# Designing a minibinder against THEM4

A phenylalanine at the end of a β-strand marks the binding site on acyl-coenzyme A thioesterase THEM4, from unclassified Candidatus Cloacimonadota. Structures and binding effects alike were computed from modelled interfaces, not measured.

Target sequence: MEELRFDTCFACGKHNEHGLKLKFSYYEGKAVAEFASPACYEGYPGVIHGGIISTLMDEAMAKAILMSGNSAVTAQLTSHFRKPLRTGIKVLVSGWITEAKSRTIKAAAQIADATGTIIATAEAVFIISGG

Starting 94-residue minibinder: GFEVFRFRFPRDELSPRQLHFLRLRAMALGEHAIYLLLGDDDDWDFDVTVTIEPDDDDGDVTITIKMTGPNVDKYRPELRERFERLFERFRRRS

Backbone model:
Amino acid sequence: MEELRFDTCFACGKHNEHGLKLKFSYYEGKAVAEFASPACYEGYPGVIHGGIISTLMDEAMAKAILMSGNSAVTAQLTSHFRKPLRTGIKVLVSGWITEAKSRTIKAAAQIADATGTIIATAEAVFIISGG
Amino acid sequence: GFEVFRFRFPRDELSPRQLHFLRLRAMALGEHAIYLLLGDDDDWDFDVTVTIEPDDDDGDVTITIKMTGPNVDKYRPELRERFERLFERFRRRS
Repeated sequence: MEELRFDTCFACGKHNEHGLKLKFSYYEGKAVAEFASPACYEGYPGVIHGGIISTLMDEAMAKAILMSGNSAVTAQLTSHFRKPLRTGIKVLVSGWITEAKSRTIKAAAQIADATGTIIATAEAVFIISGG
Repeated sequence: GFEVFRFRFPRDELSPRQLHFLRLRAMALGEHAIYLLLGDDDDWDFDVTVTIEPDDDDGDVTITIKMTGPNVDKYRPELRERFERLFERFRRRS
């Protein structure tokens, strides 16, 4: 029943299937959401799991792509981890398209705290799937 | 330093959601290595790239994990073991 610890943490908030339930706004070519992590997403005490950090950025990029009218799946994700994200600290998650071609889209993302300090950044390559 | 790990899976045995989950788990293992290498340091210089590519012909998917950062090579055996454990349970079903 509780074999998948990670899934159990997601199930605490009934988010097992949908992930983090971020609310994105879109303006000036970017998808932007605020996020402050509950403790159940920790990888170490007080520090948020890197898988969550990468998920935030992947979703921001995917949202920017969706708002541009495309359906695509992630083929490559590069995450740059620069500072720990502490539990409960509010950050801004942003994603945007950097290049669009007929079959592929490249996007970038960042997570920054309230002072503008970069916590993490990412780049990804998406394959257009729904055409 | 930098290290690269590659794992292959039959595509029809992994749903898009399972592939997404595996990508995130690979990132999480990479982040765990950051703690082994850096401790409480507030300045990290660590990158993890996960690529999921459908194989040429047909039914396989290759997951490639590239990690770069200080002392990554020092912890290569532990990182390999952790990635192998993560992915082995998916391969052992065949």

The binder's second strand paired with the target's A75 to F81, while its first helix lay alongside. Every replacement below was in the binder.

## The paired strand and its loop

The first candidate combined W44I and D47S. Loop residue W44 had rested against target F81 through P84, while strand residue D47 had hydrogen-bonded to target H80 and formed a salt bridge with R82. Predicted affinity fell. No reliable pose emerged, leaving the cause open.

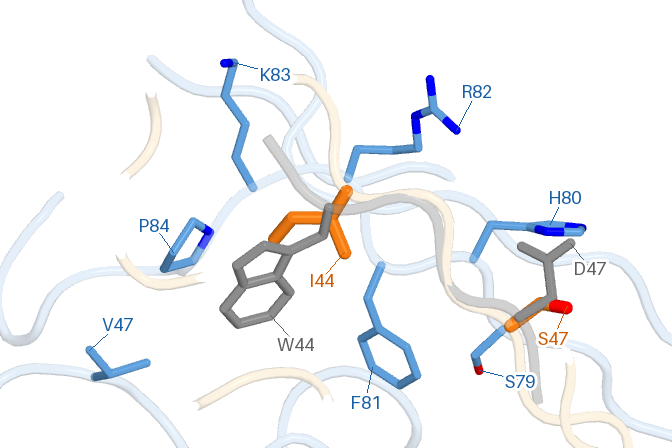
W44I and D47S near target H80 to P84, with old side chains gray, new ones orange and target residues blue. In every panel, a dashed line is a polar contact in that particular model; some don't hold up in repeat predictions, and the text doesn't count them.

D45E and D47N altered two aspartates that paired with target R82. Together they were predicted to destabilize the complex. The pose was uncertain, but asparagine's lack of charge may have mattered.

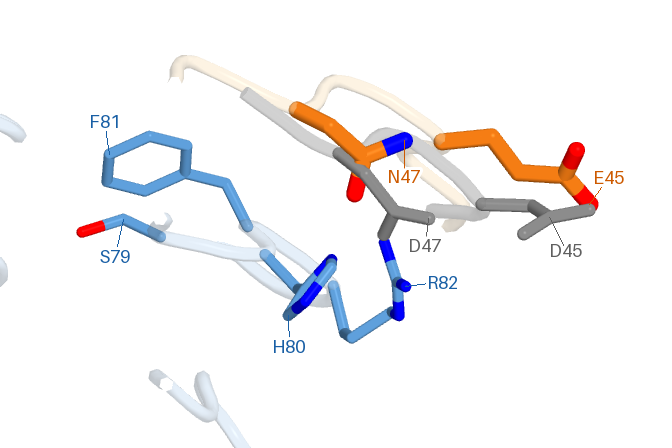
D45E and D47N beside target H80 and R82.

V48I and I52Y enlarged strand residues whose backbones bonded to target S79 and A75, respectively; V48 also touched F81. Predicted affinity dropped, with no dependable model to explain why.

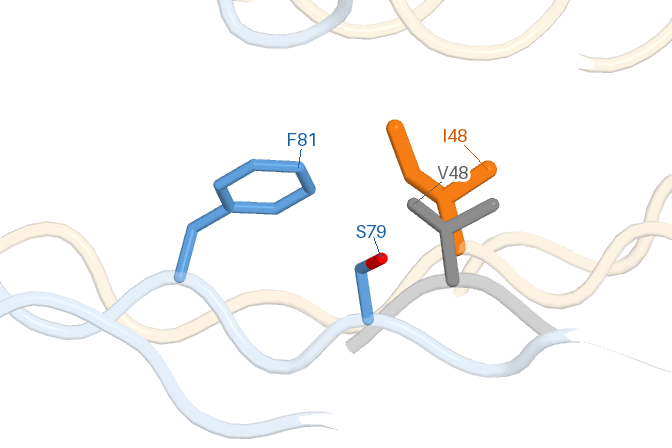
V48I beside target S79 and F81.

Next, W44I was paired with L37M, at a helix position without steady target contact. Predicted affinity held level. Isoleucine kept tryptophan's contacts, suggesting that the large ring was dispensable, although a few interactions elsewhere disappeared.

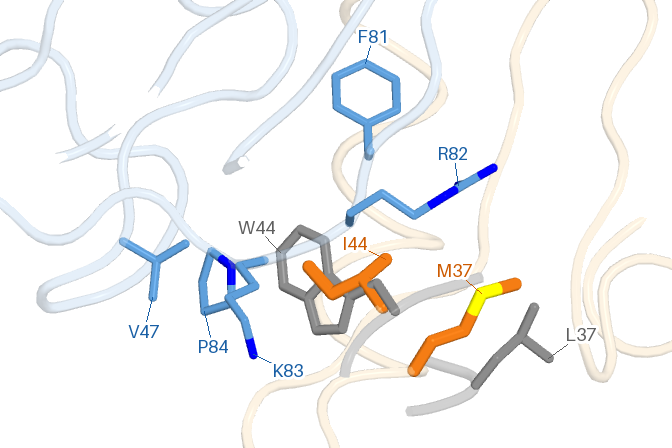
W44I and L37M, with target V47 and F81 to P84.

## Helix and strand side by side

F21Y and E31L both lay in the helix, where F21 had grazed target D7 and E31 had bonded to the backbone of G50. The predicted stability of the complex hardly changed. Y21 found no steady partner, and binder H32 lost target Y44. L31 packed against target G50 and F81, perhaps compensating for the missing hydrogen bonds.

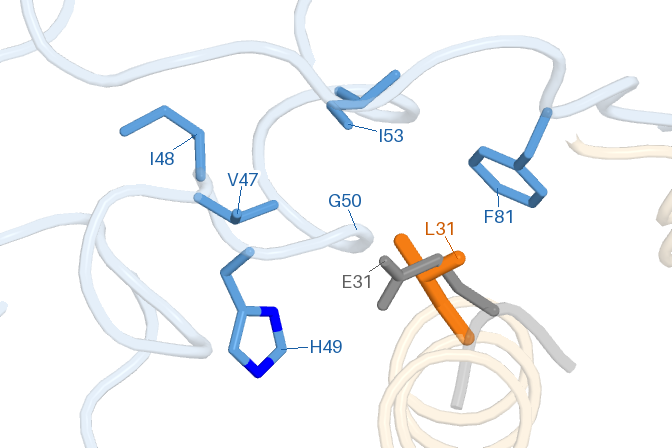
E31L near target G50 and F81.

W44V and I52V shortened the loop residue on target F81 to P84 and the strand residue opposite A75. Predicted affinity declined. Reduced packing was one possible cause, but the binder could not be placed reliably.

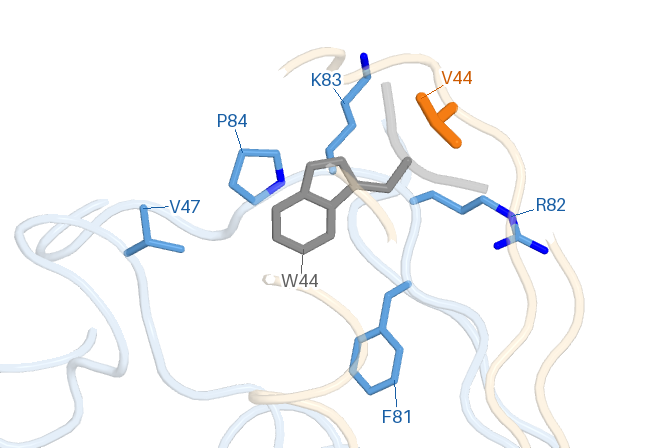
W44V, laid onto the earlier pose, near target F81 to P84.

Y35V changed a helix residue touching target Y44, and T49H a strand residue touching Q76 and bonding to T78. This candidate was predicted to destabilize the complex. Both new residues kept those contacts, which therefore explained little, but the pose shifted and binder M27 left target S79.

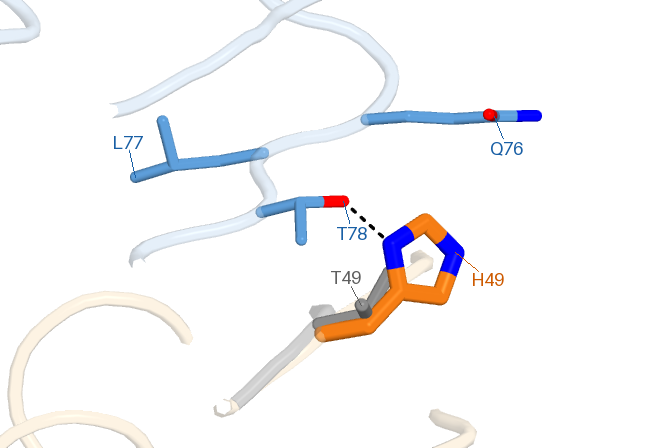
T49H beside target Q76, L77 and T78.

F21L, at the fringe near target D7, came with F46P, where the binder's backbone had bonded to F81 and R82. Predicted affinity fell, and no convincing pose remained. Proline lacks a backbone NH, so it may have disrupted strand pairing.

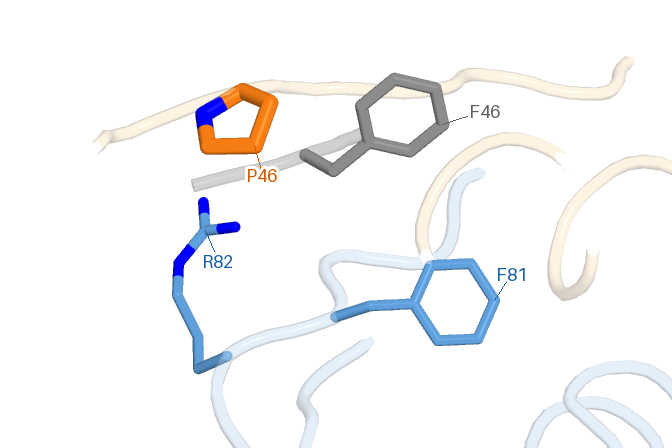
F46P, laid onto the earlier pose, beside target F81 and R82.

## The start of the helix

R23T and L24M changed neighbors in the helix. R23 had bonded to the backbone of target T74, and L24 had leaned on T55. Predicted affinity rose sharply, and this became the best design so far, with both replacements carried forward.

T23 packed against target L77, while M24 reached S54, D58 and L77. Binder P16 now touched target V73, H20 bonded to D58 and Y35 to the backbone of I48, although H32 lost Y44. A shorter side chain beside a flexible, nonpolar one probably let the helix settle more snugly, but their separate contributions were unknown.

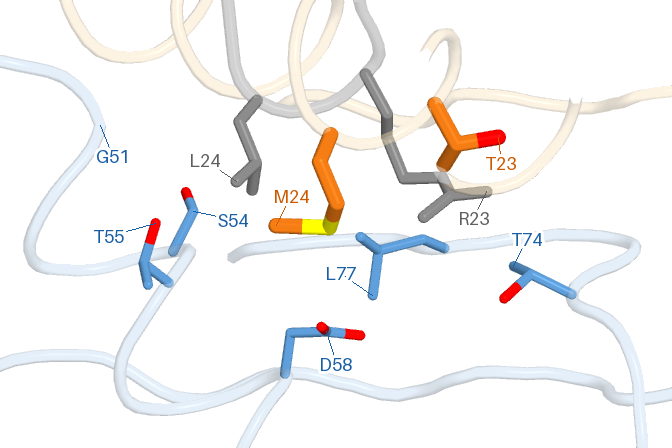
R23T and L24M among target S54, T55, D58, T74 and L77.

## The loop and the start of the strand

On this new background, W44I accompanied L29I. W44 had touched target V47 as well as F81 to P84, whereas helix residue L29 had no steady partner. Predicted affinity stayed about the same. I44 lost V47 but kept the rest, again suggesting that isoleucine sufficed.

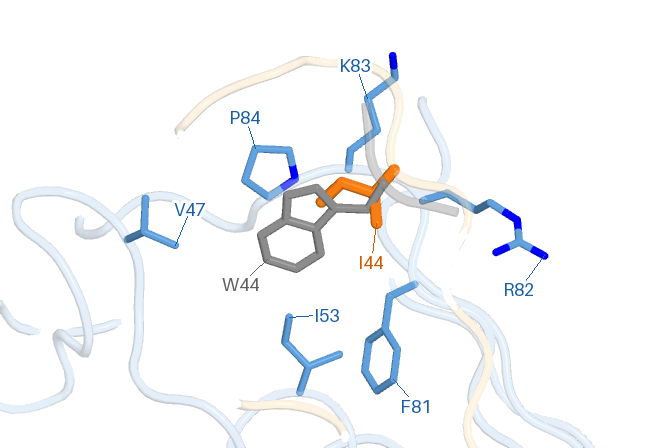
W44I near target V47 and F81 to P84.

W44I and D47S were then retried together, replacing the tryptophan on target F81 to P84 and the aspartate bound to H80 and R82. The pair was predicted to destabilize the complex severely. S47 still touched H80 but lost both the hydrogen bond and the salt bridge. Several helix contacts also vanished, though binder D40 gained a salt bridge with target R86. Since W44I had been tolerated with other partners, losing the carboxylate at 47 was the likelier cause.

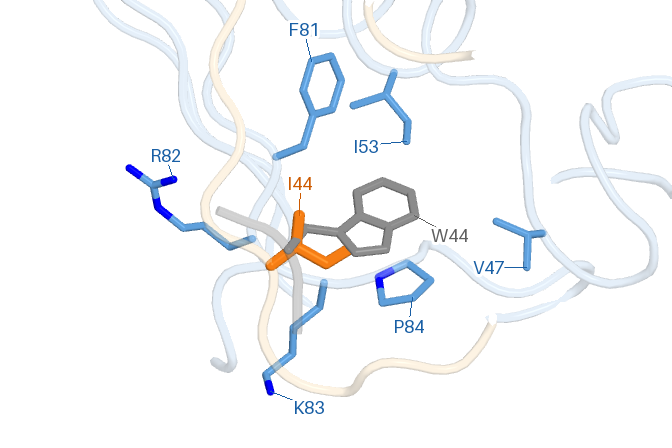
W44I with target V47, I53 and F81 to P84.

G39R changed a loop residue with no steady contact, and V48I the strand residue against target S79 and F81. Predicted affinity was essentially unchanged. R39 only brushed target Y44, while I48 kept valine's contacts. This cast suspicion on I52Y in the earlier pairing, though the background differed.

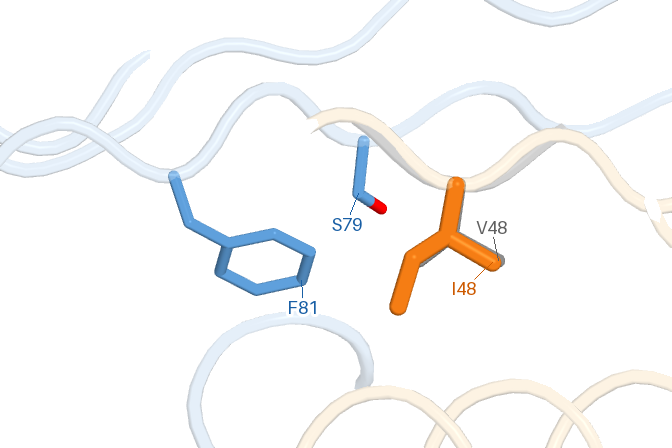
V48I against target S79 and F81.

W44I and F46G removed two aromatic rings that had packed on target F81. Predicted affinity went down. The binder took a different pose, with I44 disengaged and G46 barely reaching target R82. Glycine offers no side chain and favors strands poorly, so it may have loosened this segment.

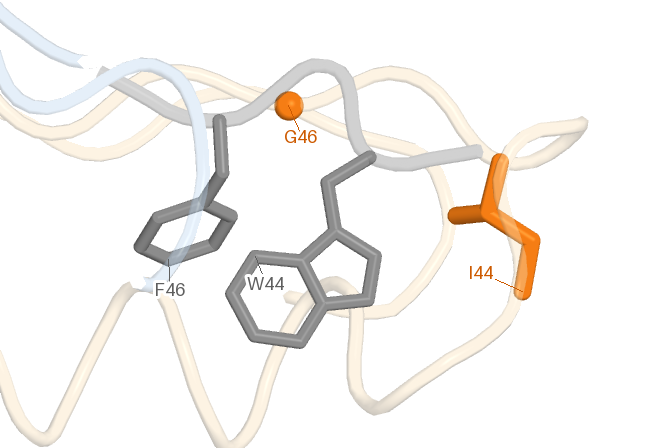
W44I and F46G, with the old binder laid onto the new pose and no target residue near enough to draw.

## Around the target's glycine-rich loop

Y35H and D42M came next. Helix residue Y35 had contacted target Y44 and V47 through G50, while loop residue D42 had made a backbone hydrogen bond to K83. The pair was predicted to destabilize the complex. H35 retained only packing on target Y44, and M42 touched P84 instead of K83. Histidine's shorter reach may have contributed.

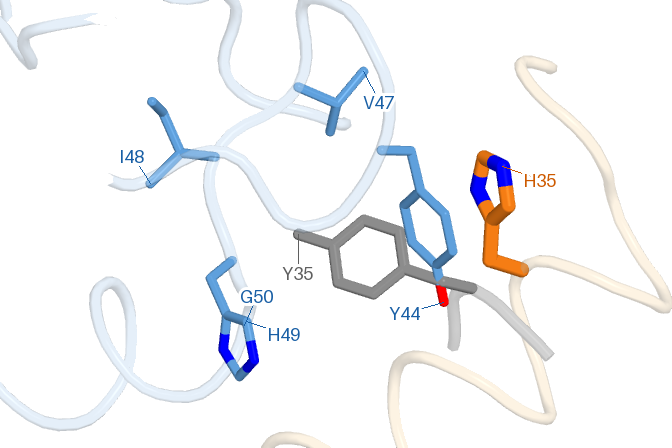
Y35H near target Y44 and V47 to G50.

M27V and E31W altered the middle of the helix. M27 had lain across target S54 and L77 to S79. E31, in the best design so far, bonded to S54 and the backbone of G51 to S54. Predicted affinity fell. V27 touched only target F81, while W31 spread over Y44, V47 to G50 and F81 without those bonds. A carboxylate suits the exposed NH groups at the start of a target helix, so its loss may have hurt, as may valine's shorter reach.

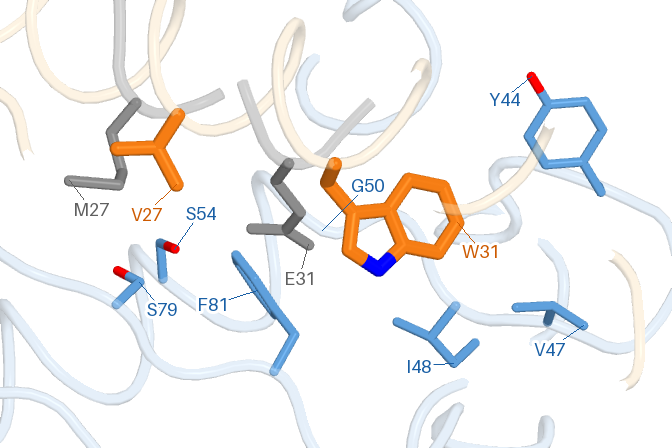
M27V and E31W among target Y44, G50, S54, S79 and F81.

H32Q and D43E changed a helix residue grazing target M1 and G50 and a loop residue grazing R82. They were predicted to stabilize the complex, and both were kept. Q32 packed on target G50, while E43 only skimmed R82 and K83. Binder H20 gained a bond to target T74, and M27 reached F81, suggesting a better seated helix without showing which replacement was responsible.

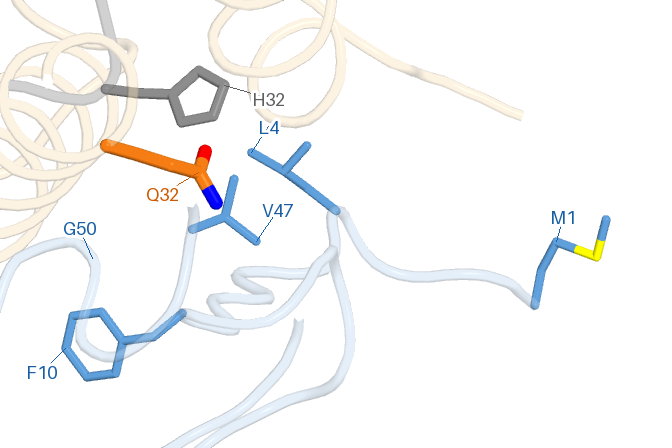
H32Q near target M1, V47 and G50.

## The whole interface

The best design overall carried R23T, L24M, H32Q and D43E. Its interface was modelled with confidence, and its predicted affinity was far above that of the starting design.

Final sequence: GFEVFRFRFPRDELSPRQLHFLTMRAMALGEQAIYLLLGDDDEWDFDVTVTIEPDDDDGDVTITIKMTGPNVDKYRPELRERFERLFERFRRRS

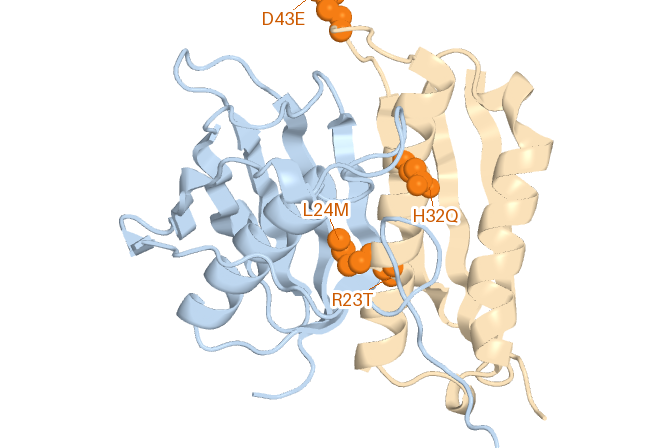
The final complex, with the target pale blue, the binder pale orange and the changed side chains as orange spheres.

The predictions favored a binder strand, from 46 to 52, paired with target A75 to F81, with aspartate at 47 facing H80 and R82. They favored nonpolar side chains around target F81: tryptophan or isoleucine at 44, phenylalanine at 46, and valine or isoleucine at 48.

In the helix, they favored threonine at 23 with methionine at 24 near target L77 and S54, methionine at 27, and tyrosine at 35. Glutamate at 31 suited the target backbone, although leucine was tolerated in the starting design. Glutamine at 32 helped in combination with glutamate at 43.

Candidates with a neutral residue at 47, proline or glycine at 46, a smaller residue at 35, valine at 27 with tryptophan at 31, or a replacement at 49 or 52 were all predicted to bind less well. Because replacements always came in pairs, these preferences for single positions remained inferences.